# Fitting an antibody to a Prp3 C-terminal domain protein

An arginine in a loop of the target met both chains of the starting antibody, offering them its charge, its long side chain and its backbone. The rest of the site included a hydrophobic patch between a strand and a helix, and a row of charged residues along that helix. The target was a small nuclear ribonucleoprotein Prp3 C-terminal domain-containing protein, and the binder was an antibody Fv. Every structure and binding outcome here came from computation rather than experiment.

Target sequence: MIFSRVFFMFHHIRARRKREHIRALAELMSIRGVCKHGYPGFLYVEGEDVSIQKYLKEIKRMKWQSVEVRRKEQQELRDTDCTIDRKVQRLQGPFTVVEVDTSKELSEILRTAGLGDFLHKAMVGTG

Starting design: VH: QVQLVQSGAEVKKPGASVKVSCKASGYTYSFSLLNWMRQAPGQGLEWMGWIYKKGNLMTYADKFQGRVTFTLDTSISTAYMELSRLRSDDTAVYYCARARFEDDHWVNDKWGQGTLVTVSS VL: DVVMTQSPLSLPVTLGQPASISCRSSQSLVDIDGDNALHWYLQKPGQSPQLLIYLGRTLAWGVPDRFSGSGSGTDFTLKISRVEAEDVGVYYCMQTEAYPPTFGQGTKLEIK

Co-folded model of the target and the binder:
């Protein structure tokens, strides 16, 4: 199994319909994430790689002023580990995207979930 | 003003499960992030994970992955922590702690009174 | 995991005298914005922990100003300018910069 995580940066995320679509796609595709709407917009998602690839396609098909994948990471897990629910999956609960109001709230949620290094690399711009 | 009232002490046998409740009372400020910690007798504190925003999102400390579950019942402002397959070294006082987002940081400003869970044969 | 080391582990103090507790982390607790994700708690006998100081130096609401926090990076200090009987208990530092959050082992403050 391949587990993936992606961080997007948008010029903005404001339209209610777009915000709802971001969440609905995650529910449909078994993905968990956190979204900061407004200017700029940010979206973190994680899940099985097949699902993440489909999600990535659908997000990019929506009309945005700009959208950029800032960082993508993949990790292969062995089936015999019985640890699929493990350290790789940082977010638990229902499949959805949770909205936050500020970039700092986003960063603190991700950092306290063990994604601080991932976020730092995404924001520094190394791709 | 805001108080977190936890369920009473429990005695369990190895292999059983325990479910500790944490009820918020006082003013209407809703939980935004609730941490769970524990403290073995005579020992320091250990973080177990958090639950965020009406139970939509949680993370569990790696040590407890697969044995712990956090839930939240917003209709009664009560959070729950369930720990399964108990061992004697799970004997501890279990705490919930509310984190409020202040000055752009999560701050644990209110703790429940603690729930002693004793695991013995 | 980030190891938080407190010293001393036991601190007997005469009433009215100052006290100082050190907390050292195995890595820097400064985030990109320069904030120190280091917090101090007091656990009085038979009670749950209570927040004293967050982000290295900011006093929590209702905490007397005889408490102060200082330091940055890996070395932090909690000071009590004049110890009172109600200050007895175990003091913990906690870091929330690195996953997972971790606590120091505690410093037990006792009168004399």
């Amino acid at each position: 199994m391949i587990f993936s995580r992606v961080f997007f940066m948008f010029h903005h995320i404001r339209a209610r319909r777009k915000r709802e679509h971001i969440r609905a796609l995650a529910e449909l595709m078994s993905i968990r994430g956190v979204c900061k709407h407004g200017y700029p917009g940010f979206l973190y998602v994680e899940g099985e790689d097949v699902s993440i690839q489909k999600y990535l396609k659908e997000i990019k098909r929506m009309k945005w002023q700009s959208v950029e994948v800032r960082r993508k990471e993949q990790q292969e897990l062995r089936d015999t580990d019985c640890t699929i629910d493990r350290k790789v999956q940082r977010l638990q609960g229902p499949f959805t995207v949770v909205e936050v109001d500020t970039s700092k709230e986003l960063s603190e949620i991700l950092r306290t979930a063990g994604l601080g290094d991932f976020l730092h690399k995404a924001m520094v711009g190394t791709g | 003003q805001v108080q977190l009232v936890q369920s009473g002490a429990e005695v369990k046998k190895p292999g059983a499960s325990v479910k500790v409740s944490c009820k918020a009372s006082g003013y209407t400020y809703s939980f935004s992030l609730l941490n769970w910690m524990r403290q073995a007798p005579g020992q320091g504190l250990e973080w177990m994970g958090w639950i965020y925003k009406k139970g939509n999102l949680m993370t569990y400390a790696d040590k407890f992955q697969g044995r712990v579950t956090f839930t939240l019942d917003t209709s009664i402002s009560t959070a729950y922590m369930e720990l399964s397959r108990l061992r004697s070294d799970d004997t501890a006082v279990y705490y919930c702690a509310r984190a409020r987002f202040e000055d752009d940081h999560w701050v644990n400003d209110k703790w429940g009174q603690g729930t002693l869970v004793t695991v013995s044969s | 995991d980030v190891v938080m080391t407190q010293s001393p582990l036991s601190l007997p103090v005469t009433l009215g005298q100052p006290a100082s507790i050190s907390c050292r982390s195995s890595q820097s607790l400064v985030d990109i914005d320069g904030d120190n994700a280091l917090h101090w708690y007091l656990q009085k006998p038979g009670q749950s922990p209570q927040l004293l100081i967050y982000l290295g130096r900011t006093l929590a609401w209702g905490v007397p100003d005889r408490f102060s926090g200082s330091g940055s990076g890996t070395d932090f200090t909690l000071k009590i300018s004049r110890v009172e009987a109600e200050d007895v208990g175990v003091y913990y530092c906690m870091q929330t910069e690195a996953y997972p959050p971790t606590f120091g082992q505690g410093t037990k403050l006792e009168i004399k």

Binder residues carry the prefix H: for the heavy chain or L: for the light chain, and target residues carry none. Numbering runs sequentially along each chain rather than following an antibody scheme. Each candidate was built on and compared with the best design so far, called the reference.

## CDR-H2 between the helix and the loop

The first candidate carried H:Tyr52Arg. The tyrosine lay against Val98 and Ile109 and hydrogen-bonded to Glu105. When introduced into this binder, the edit had essentially no effect on predicted binding, and it was not kept. The arginine formed a salt bridge with Glu105 and still touched Ile109, but it left Val98, and L:Glu97 lost its hold on Arg111. The gains and losses may have cancelled.

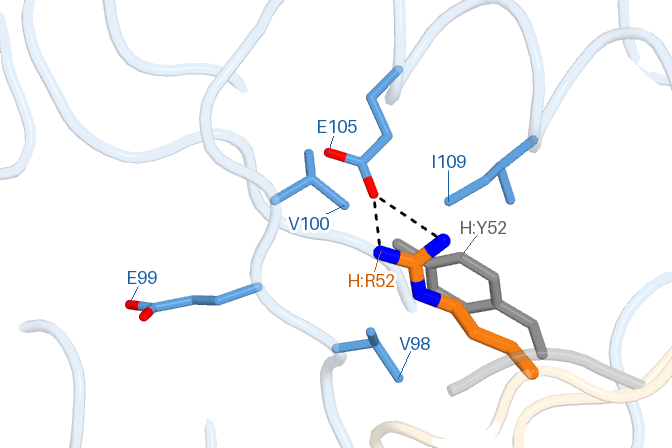
H:Tyr52Arg near Val98, Glu105 and Ile109, with the old side chain in gray, the new one in orange and target residues in blue. The close-ups each come from a single predicted structure, whose polar contacts are dashed; the text follows the consensus of the predictions, so the two can differ.

H:Trp50Thr replaced a tryptophan that covered Thr112 and Ala113 and hydrogen-bonded to the side chain and backbone of Thr112. With this edit, what we saw in the model was looser binding, so the tryptophan stayed. Threonine still touched Thr112, but the hydrogen bonds and the Ala113 contact were gone, as was a bond from H:Thr59 to the Arg90 backbone. A small side chain probably could not replace an indole that supplied both a broad surface and a hydrogen-bond donor.

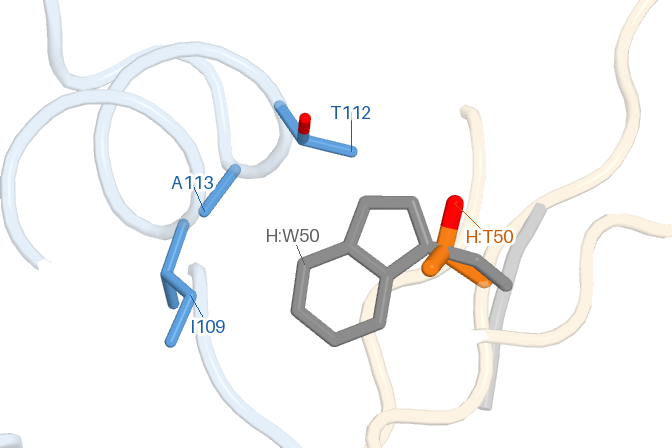
H:Trp50Thr beside Ile109, Thr112 and Ala113.

H:Met58Thr changed a residue that paired backbone to backbone with Gln92 and rested against Gln92 and Gly93. The predicted consequence for complex formation was a gain, and this candidate became the reference. Threonine preserved the pairing and added a side-chain hydrogen bond to the Gln92 backbone, while neighboring H:Leu57 picked up Arg32. A short hydroxyl-bearing side chain may have suited the exposed backbone of this loop.

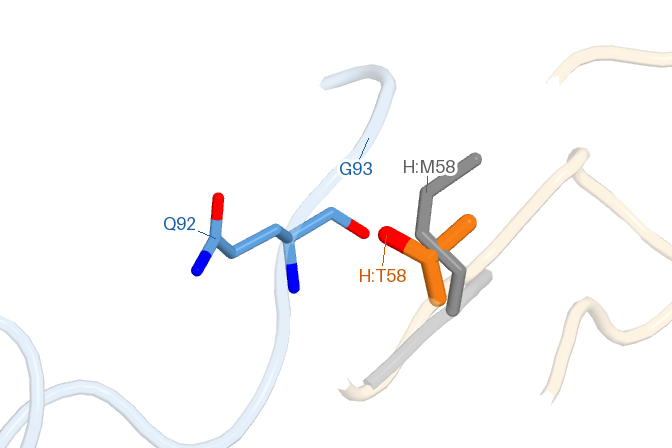
H:Met58Thr beside Gln92 and Gly93.

## The acidic face of the helix

H:Ser32Lys altered a CDR-H1 serine that had no lasting contact with the target. In silico, affinity was about the same, and the edit was dropped. The lysine reached Asp101 and Glu105 and formed salt bridges with them. Such pairs can cost as much in lost hydration and mobility as they return, which may have happened here.

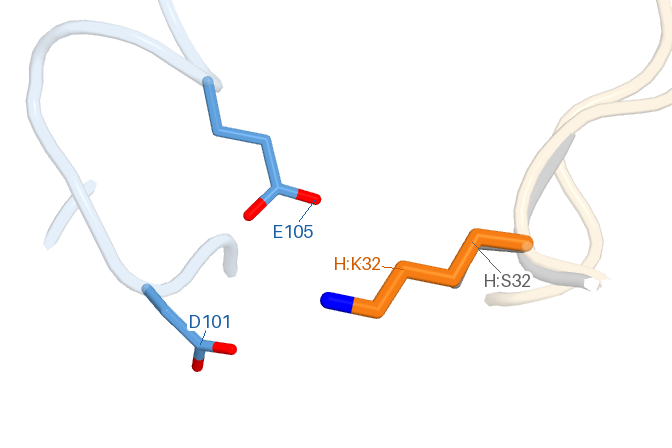
H:Ser32Lys with Asp101 and Glu105.

H:Tyr52Lys returned to the tyrosine, which in this reference touched Val98, Val100 and Ile109 and hydrogen-bonded to Glu105. The variant's affinity was estimated to be far lower than that of the reference, and it was discarded. No reliable bound arrangement emerged, so its contacts could not be read. Arginine had been tolerated in the starting design, which argued against blaming positive charge alone. Perhaps the flat groups of tyrosine and arginine covered this patch in a way lysine could not.

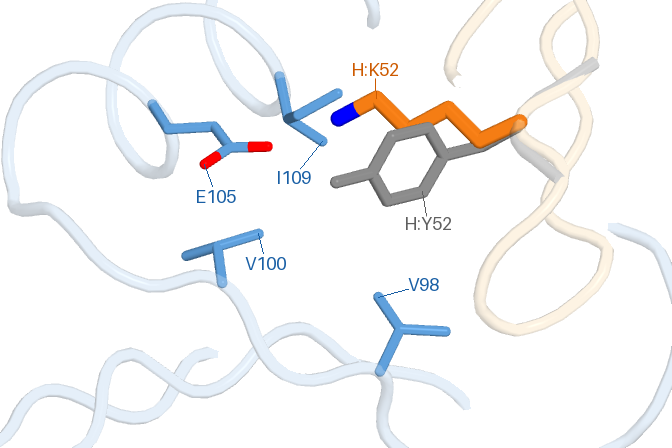
H:Tyr52Lys drawn on the reference pose, with Val98, Val100, Glu105 and Ile109.

H:His105Lys changed a CDR-H3 histidine that leaned on Glu108. With this edit, the target was predicted to find the binder a tighter partner, and the candidate became the reference. Lysine kept that contact and added a salt bridge to Glu108, while L:Asp31 no longer sat close to the same carboxylate. Better charge pairing plausibly outweighed the lysine's proximity to the positive Arg111.

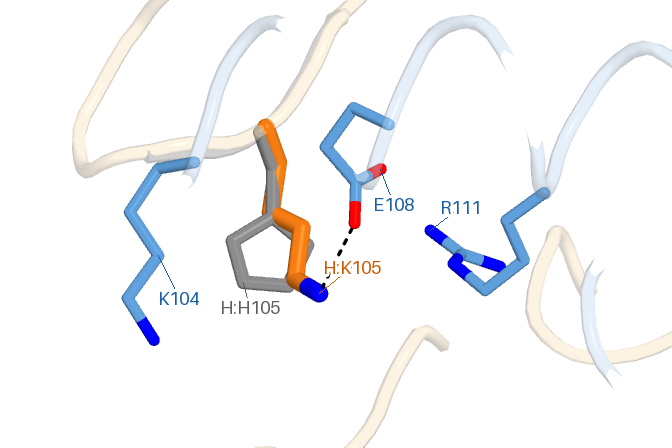
H:His105Lys among Lys104, Glu108 and Arg111.

H:Trp106Phe/L:Ala37Leu edited both chains. The tryptophan lay against Glu105 and Glu108, and the CDR-L1 alanine made no persistent contact. Introduced together, the edits improved predicted binding, and both were carried forward. Phenylalanine settled against Glu108 and Ile109, its backbone hydrogen-bonding to Glu108, while leucine only grazed Arg111. H:Lys105 no longer crowded Arg111, although L:Glu97 lost its salt bridge there. The smaller ring may have fitted the helix better, but neither edit was tested alone, so the credit belonged to the pair.

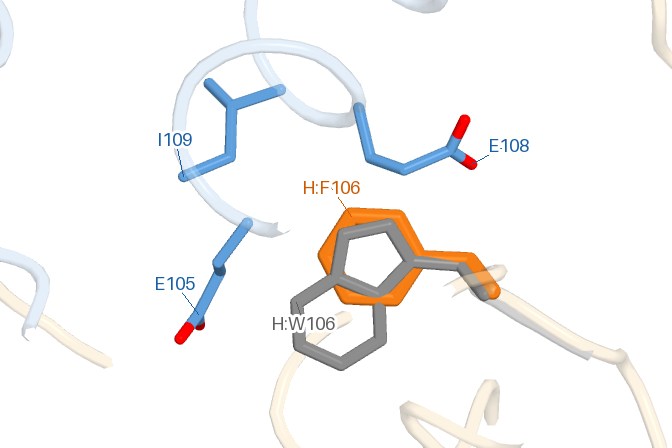
H:Trp106Phe with Glu105, Glu108 and Ile109.

## Around Leu91, Gln92 and Arg111

H:Leu57Thr replaced a CDR-H2 leucine nestled among Arg32, Leu91 and Val98. With threonine there, the prediction was much looser binding, and the reference stood. The complex could not be modelled with confidence, leaving no new contacts to interpret. A shorter, more polar side chain would probably have left this largely hydrophobic patch poorly filled.

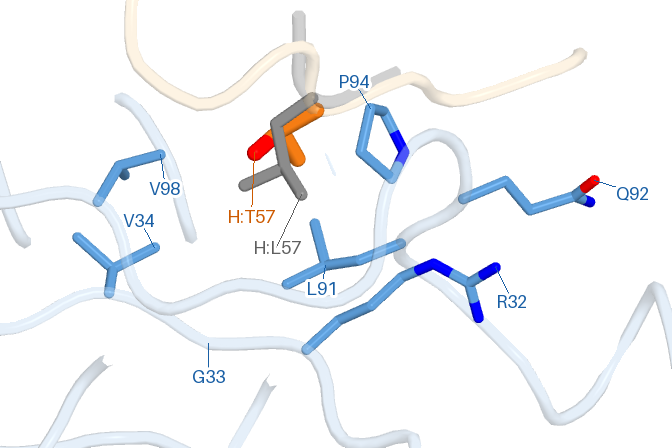
H:Leu57Thr drawn on the reference pose, with Arg32, Val34, Leu91 and Val98.

L:Glu97Leu changed a CDR-L3 residue that now held Arg111 only through its own backbone. The computed consequence for complex formation was no real difference, and the glutamate stayed. Leucine made the same hydrogen bond, presumably because that bond did not depend on the side chain.

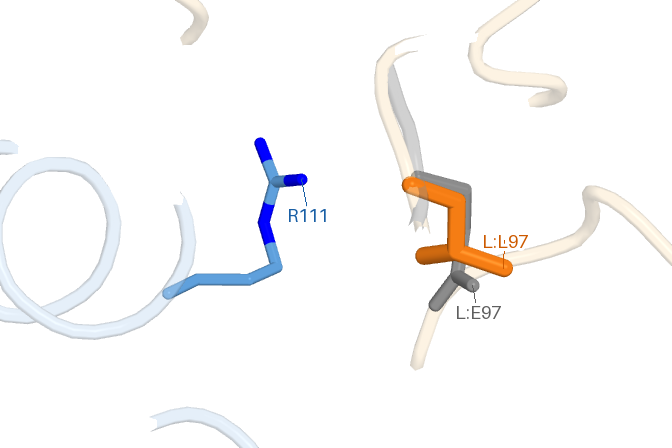
L:Glu97Leu beside Arg111.

H:Thr58Met restored the original residue where threonine had been bonding to the Gln92 backbone through both its main chain and its hydroxyl. In silico, the reversal left affinity about level, and threonine was retained. Methionine kept the backbone pairing and again lay against Gln92 and Gly93, while H:Lys53 gained salt bridges to Asp101 and Glu105. These may have compensated for the lost hydroxyl, so threonine's earlier advantage seemed to depend on the surrounding design.

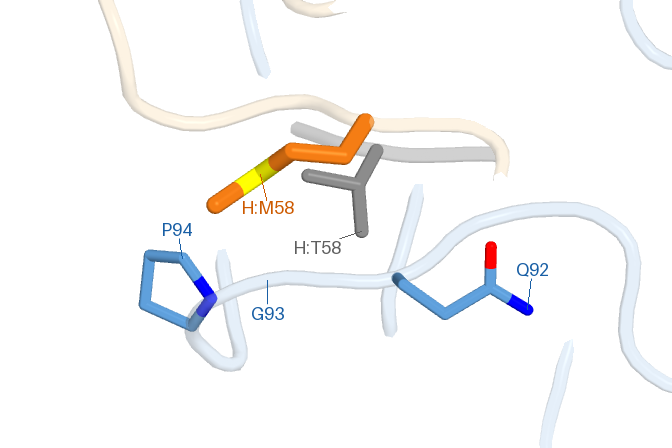
H:Thr58Met with Gln92, Gly93 and Pro94.

L:Glu97Arg reversed the charge of the residue whose backbone bonded to Arg111. This variant's affinity was estimated to be close to that of the reference, and it was not adopted. The backbone bond survived again. With acidic, hydrophobic and basic residues faring alike, the side chain appeared to contribute little.

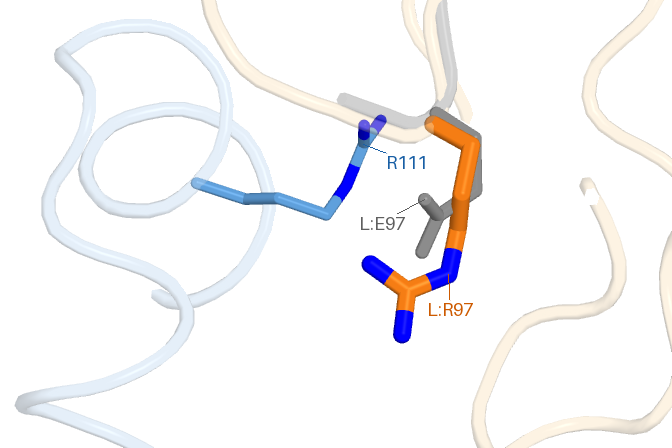
L:Glu97Arg beside Arg111.

L:Leu37Trp enlarged the leucine that just brushed Arg111. The target was predicted to find this binder a far looser partner, so leucine remained. Tryptophan pressed against Glu108 and Arg111, and L:Glu97 regained its salt bridge. However, H:Lys105 lost its packing against Glu108, and H:Thr58 lost its side-chain bond to Gln92. Where alanine and leucine had fitted, the bulky ring may have crowded CDR-H3 and shifted the wider interface.

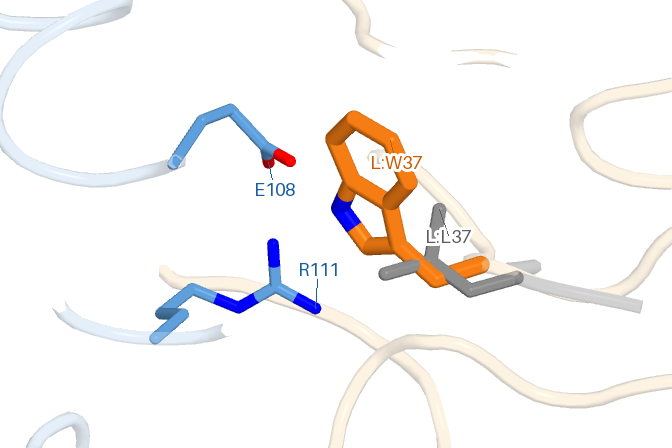
L:Leu37Trp with Glu108 and Arg111.

## Across the heavy-chain loops

H:Val107Ile added a little bulk to a CDR-H3 residue with no stable target contact. When introduced into this binder, it had no appreciable effect on modelled binding and was left out. Isoleucine did not engage the target either. H:Leu57 slipped off Leu91, apparently at little cost.

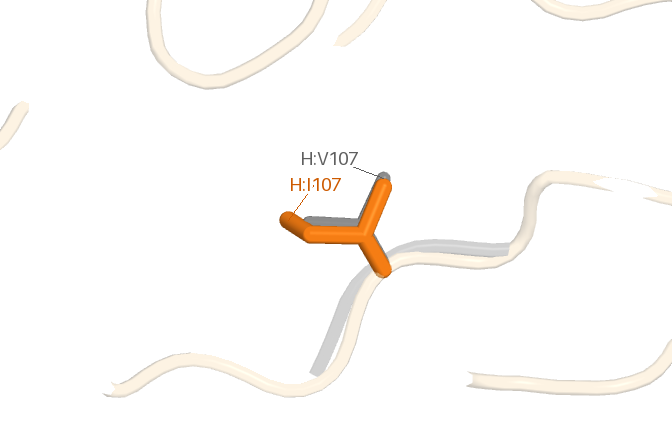
H:Val107Ile, with no target residue near enough to draw.

H:Thr28Gly removed a CDR-H1 side chain that did not engage the target. With this edit, we saw steady binding in the prediction, and the reference was unchanged. Glycine also stayed clear, and the position was probably too remote to matter.

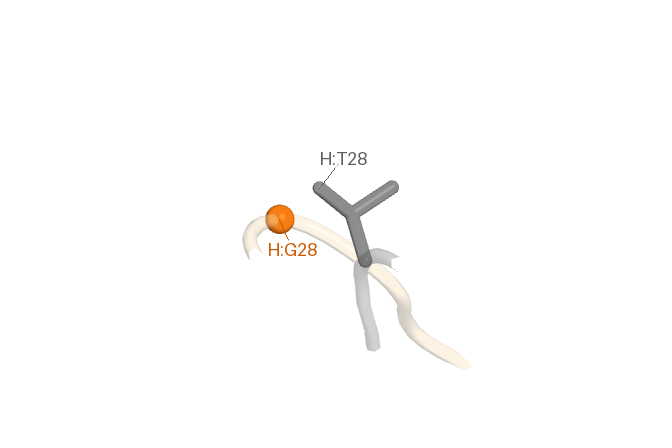
H:Thr28Gly, with no target residue within drawing range.

H:Leu57Met/H:Phe106Tyr changed the leucine lying against Arg32, Leu91 and Val98, together with the phenylalanine that bonded to Glu108 and covered it and Ile109. The predicted consequence was a large loss of binding, and neither edit was kept. Methionine retained Leu91 and Val98 and exchanged Arg32 for Val34 and Ile109. Tyrosine gave up the phenylalanine's contacts and merely skimmed Thr112. Hydrogen bonds from the H:Thr58 side chain to Gln92 and from the L:Thr96 backbone to Arg111 also disappeared. The added hydroxyl may have displaced the ring, or methionine may have competed for Ile109, but the two effects could not be separated.

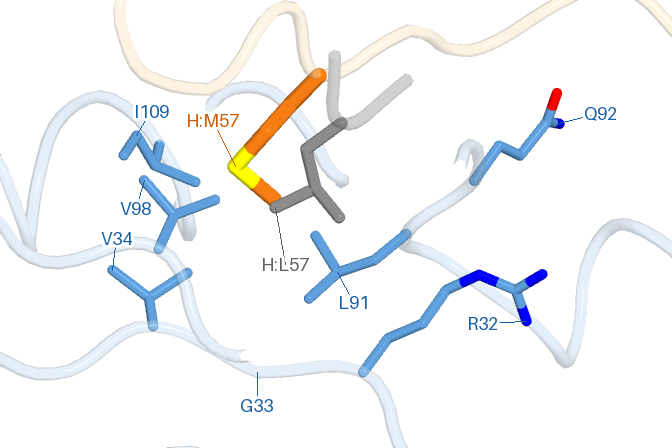
H:Leu57Met among Arg32, Val34, Leu91, Val98 and Ile109.

H:Asn56Gly/L:Glu97Leu removed a CDR-H2 side chain resting on Pro94 and replaced the glutamate whose backbone bonded to Arg111. In silico, the pair did not noticeably alter affinity, and it was set aside. Glycine lightly touched Gln92, Gly93 and Pro94, and leucine kept the Arg111 bond. H:Leu57 traded Leu91 for Thr96, and H:Phe106 lost its backbone bond to Glu108. Neither that bond nor the asparagine's contact seemed essential.

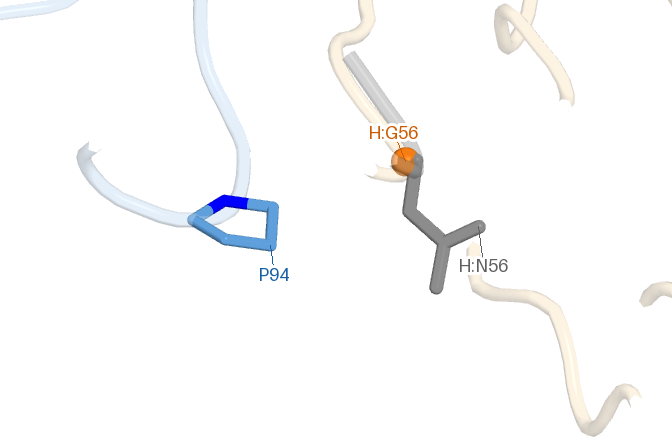
H:Asn56Gly beside Pro94.

H:Asp104Gly/L:Glu97Leu removed two negative charges, one from a CDR-H3 aspartate lying against Lys104 and one from the same light-chain glutamate. The variant's affinity was estimated to be near that of the reference, which was retained. Glycine made only glancing contact with Lys104 and Glu108, and the backbone bond to Arg111 persisted. The aspartate was perhaps dispensable because Lys104 had its salt-bridge partner in L:Asp33.

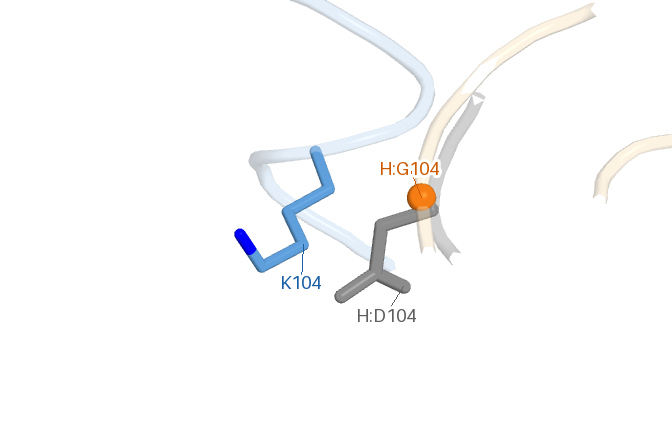
H:Asp104Gly beside Lys104.

## The whole interface

The best design overall was H:Met58Thr/H:His105Lys/H:Trp106Phe/L:Ala37Leu. It was predicted to bind far better than the starting design, and its interface was modelled with confidence.

Final design: VH: QVQLVQSGAEVKKPGASVKVSCKASGYTYSFSLLNWMRQAPGQGLEWMGWIYKKGNLTTYADKFQGRVTFTLDTSISTAYMELSRLRSDDTAVYYCARARFEDDKFVNDKWGQGTLVTVSS VL: DVVMTQSPLSLPVTLGQPASISCRSSQSLVDIDGDNLLHWYLQKPGQSPQLLIYLGRTLAWGVPDRFSGSGSGTDFTLKISRVEAEDVGVYYCMQTEAYPPTFGQGTKLEIK

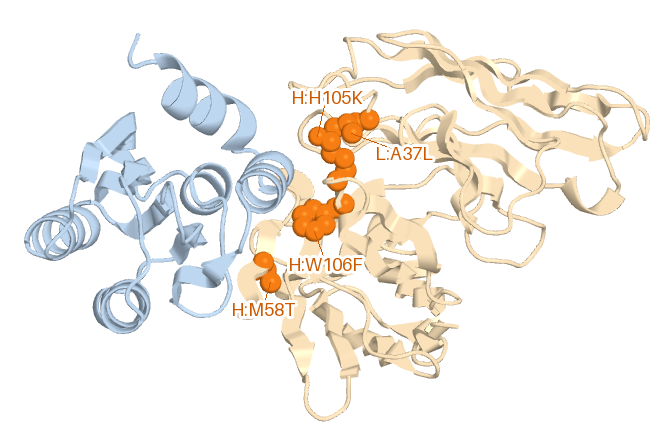
The final complex, with the target in pale blue, the binder in pale orange and side chains that differ from the start as orange spheres.

The predictions favored a binder whose CDR-H2 covered the target's hydrophobic surface with substantial side chains. That meant tryptophan at H:50 to pack against and hydrogen-bond with Thr112, tyrosine at H:52 over Val98 and Ile109, with arginine tolerated, and leucine at H:57 among Arg32, Leu91 and Val98. H:58 paired with the Gln92 backbone as either threonine or methionine. Arg90 was held by H:Thr59, H:Asp62 and L:Tyr99, none of which was tested by an edit.

Along the helix, the predictions favored lysine at H:105 near Glu108, although the final model showed packing there without the salt bridge. They also favored phenylalanine at H:106 in combination with leucine at L:37. Arg111 was held by light-chain backbone, leaving the side chain at L:97 free to vary.

The changes to avoid, by these predictions, were threonine at H:50 or H:57, lysine at H:52, tryptophan at L:37, and methionine at H:57 combined with tyrosine at H:106. New salt bridges toward Asp101 and Glu105 brought no net predicted gain, and added contacts were no guarantee of improvement when existing ones were disturbed.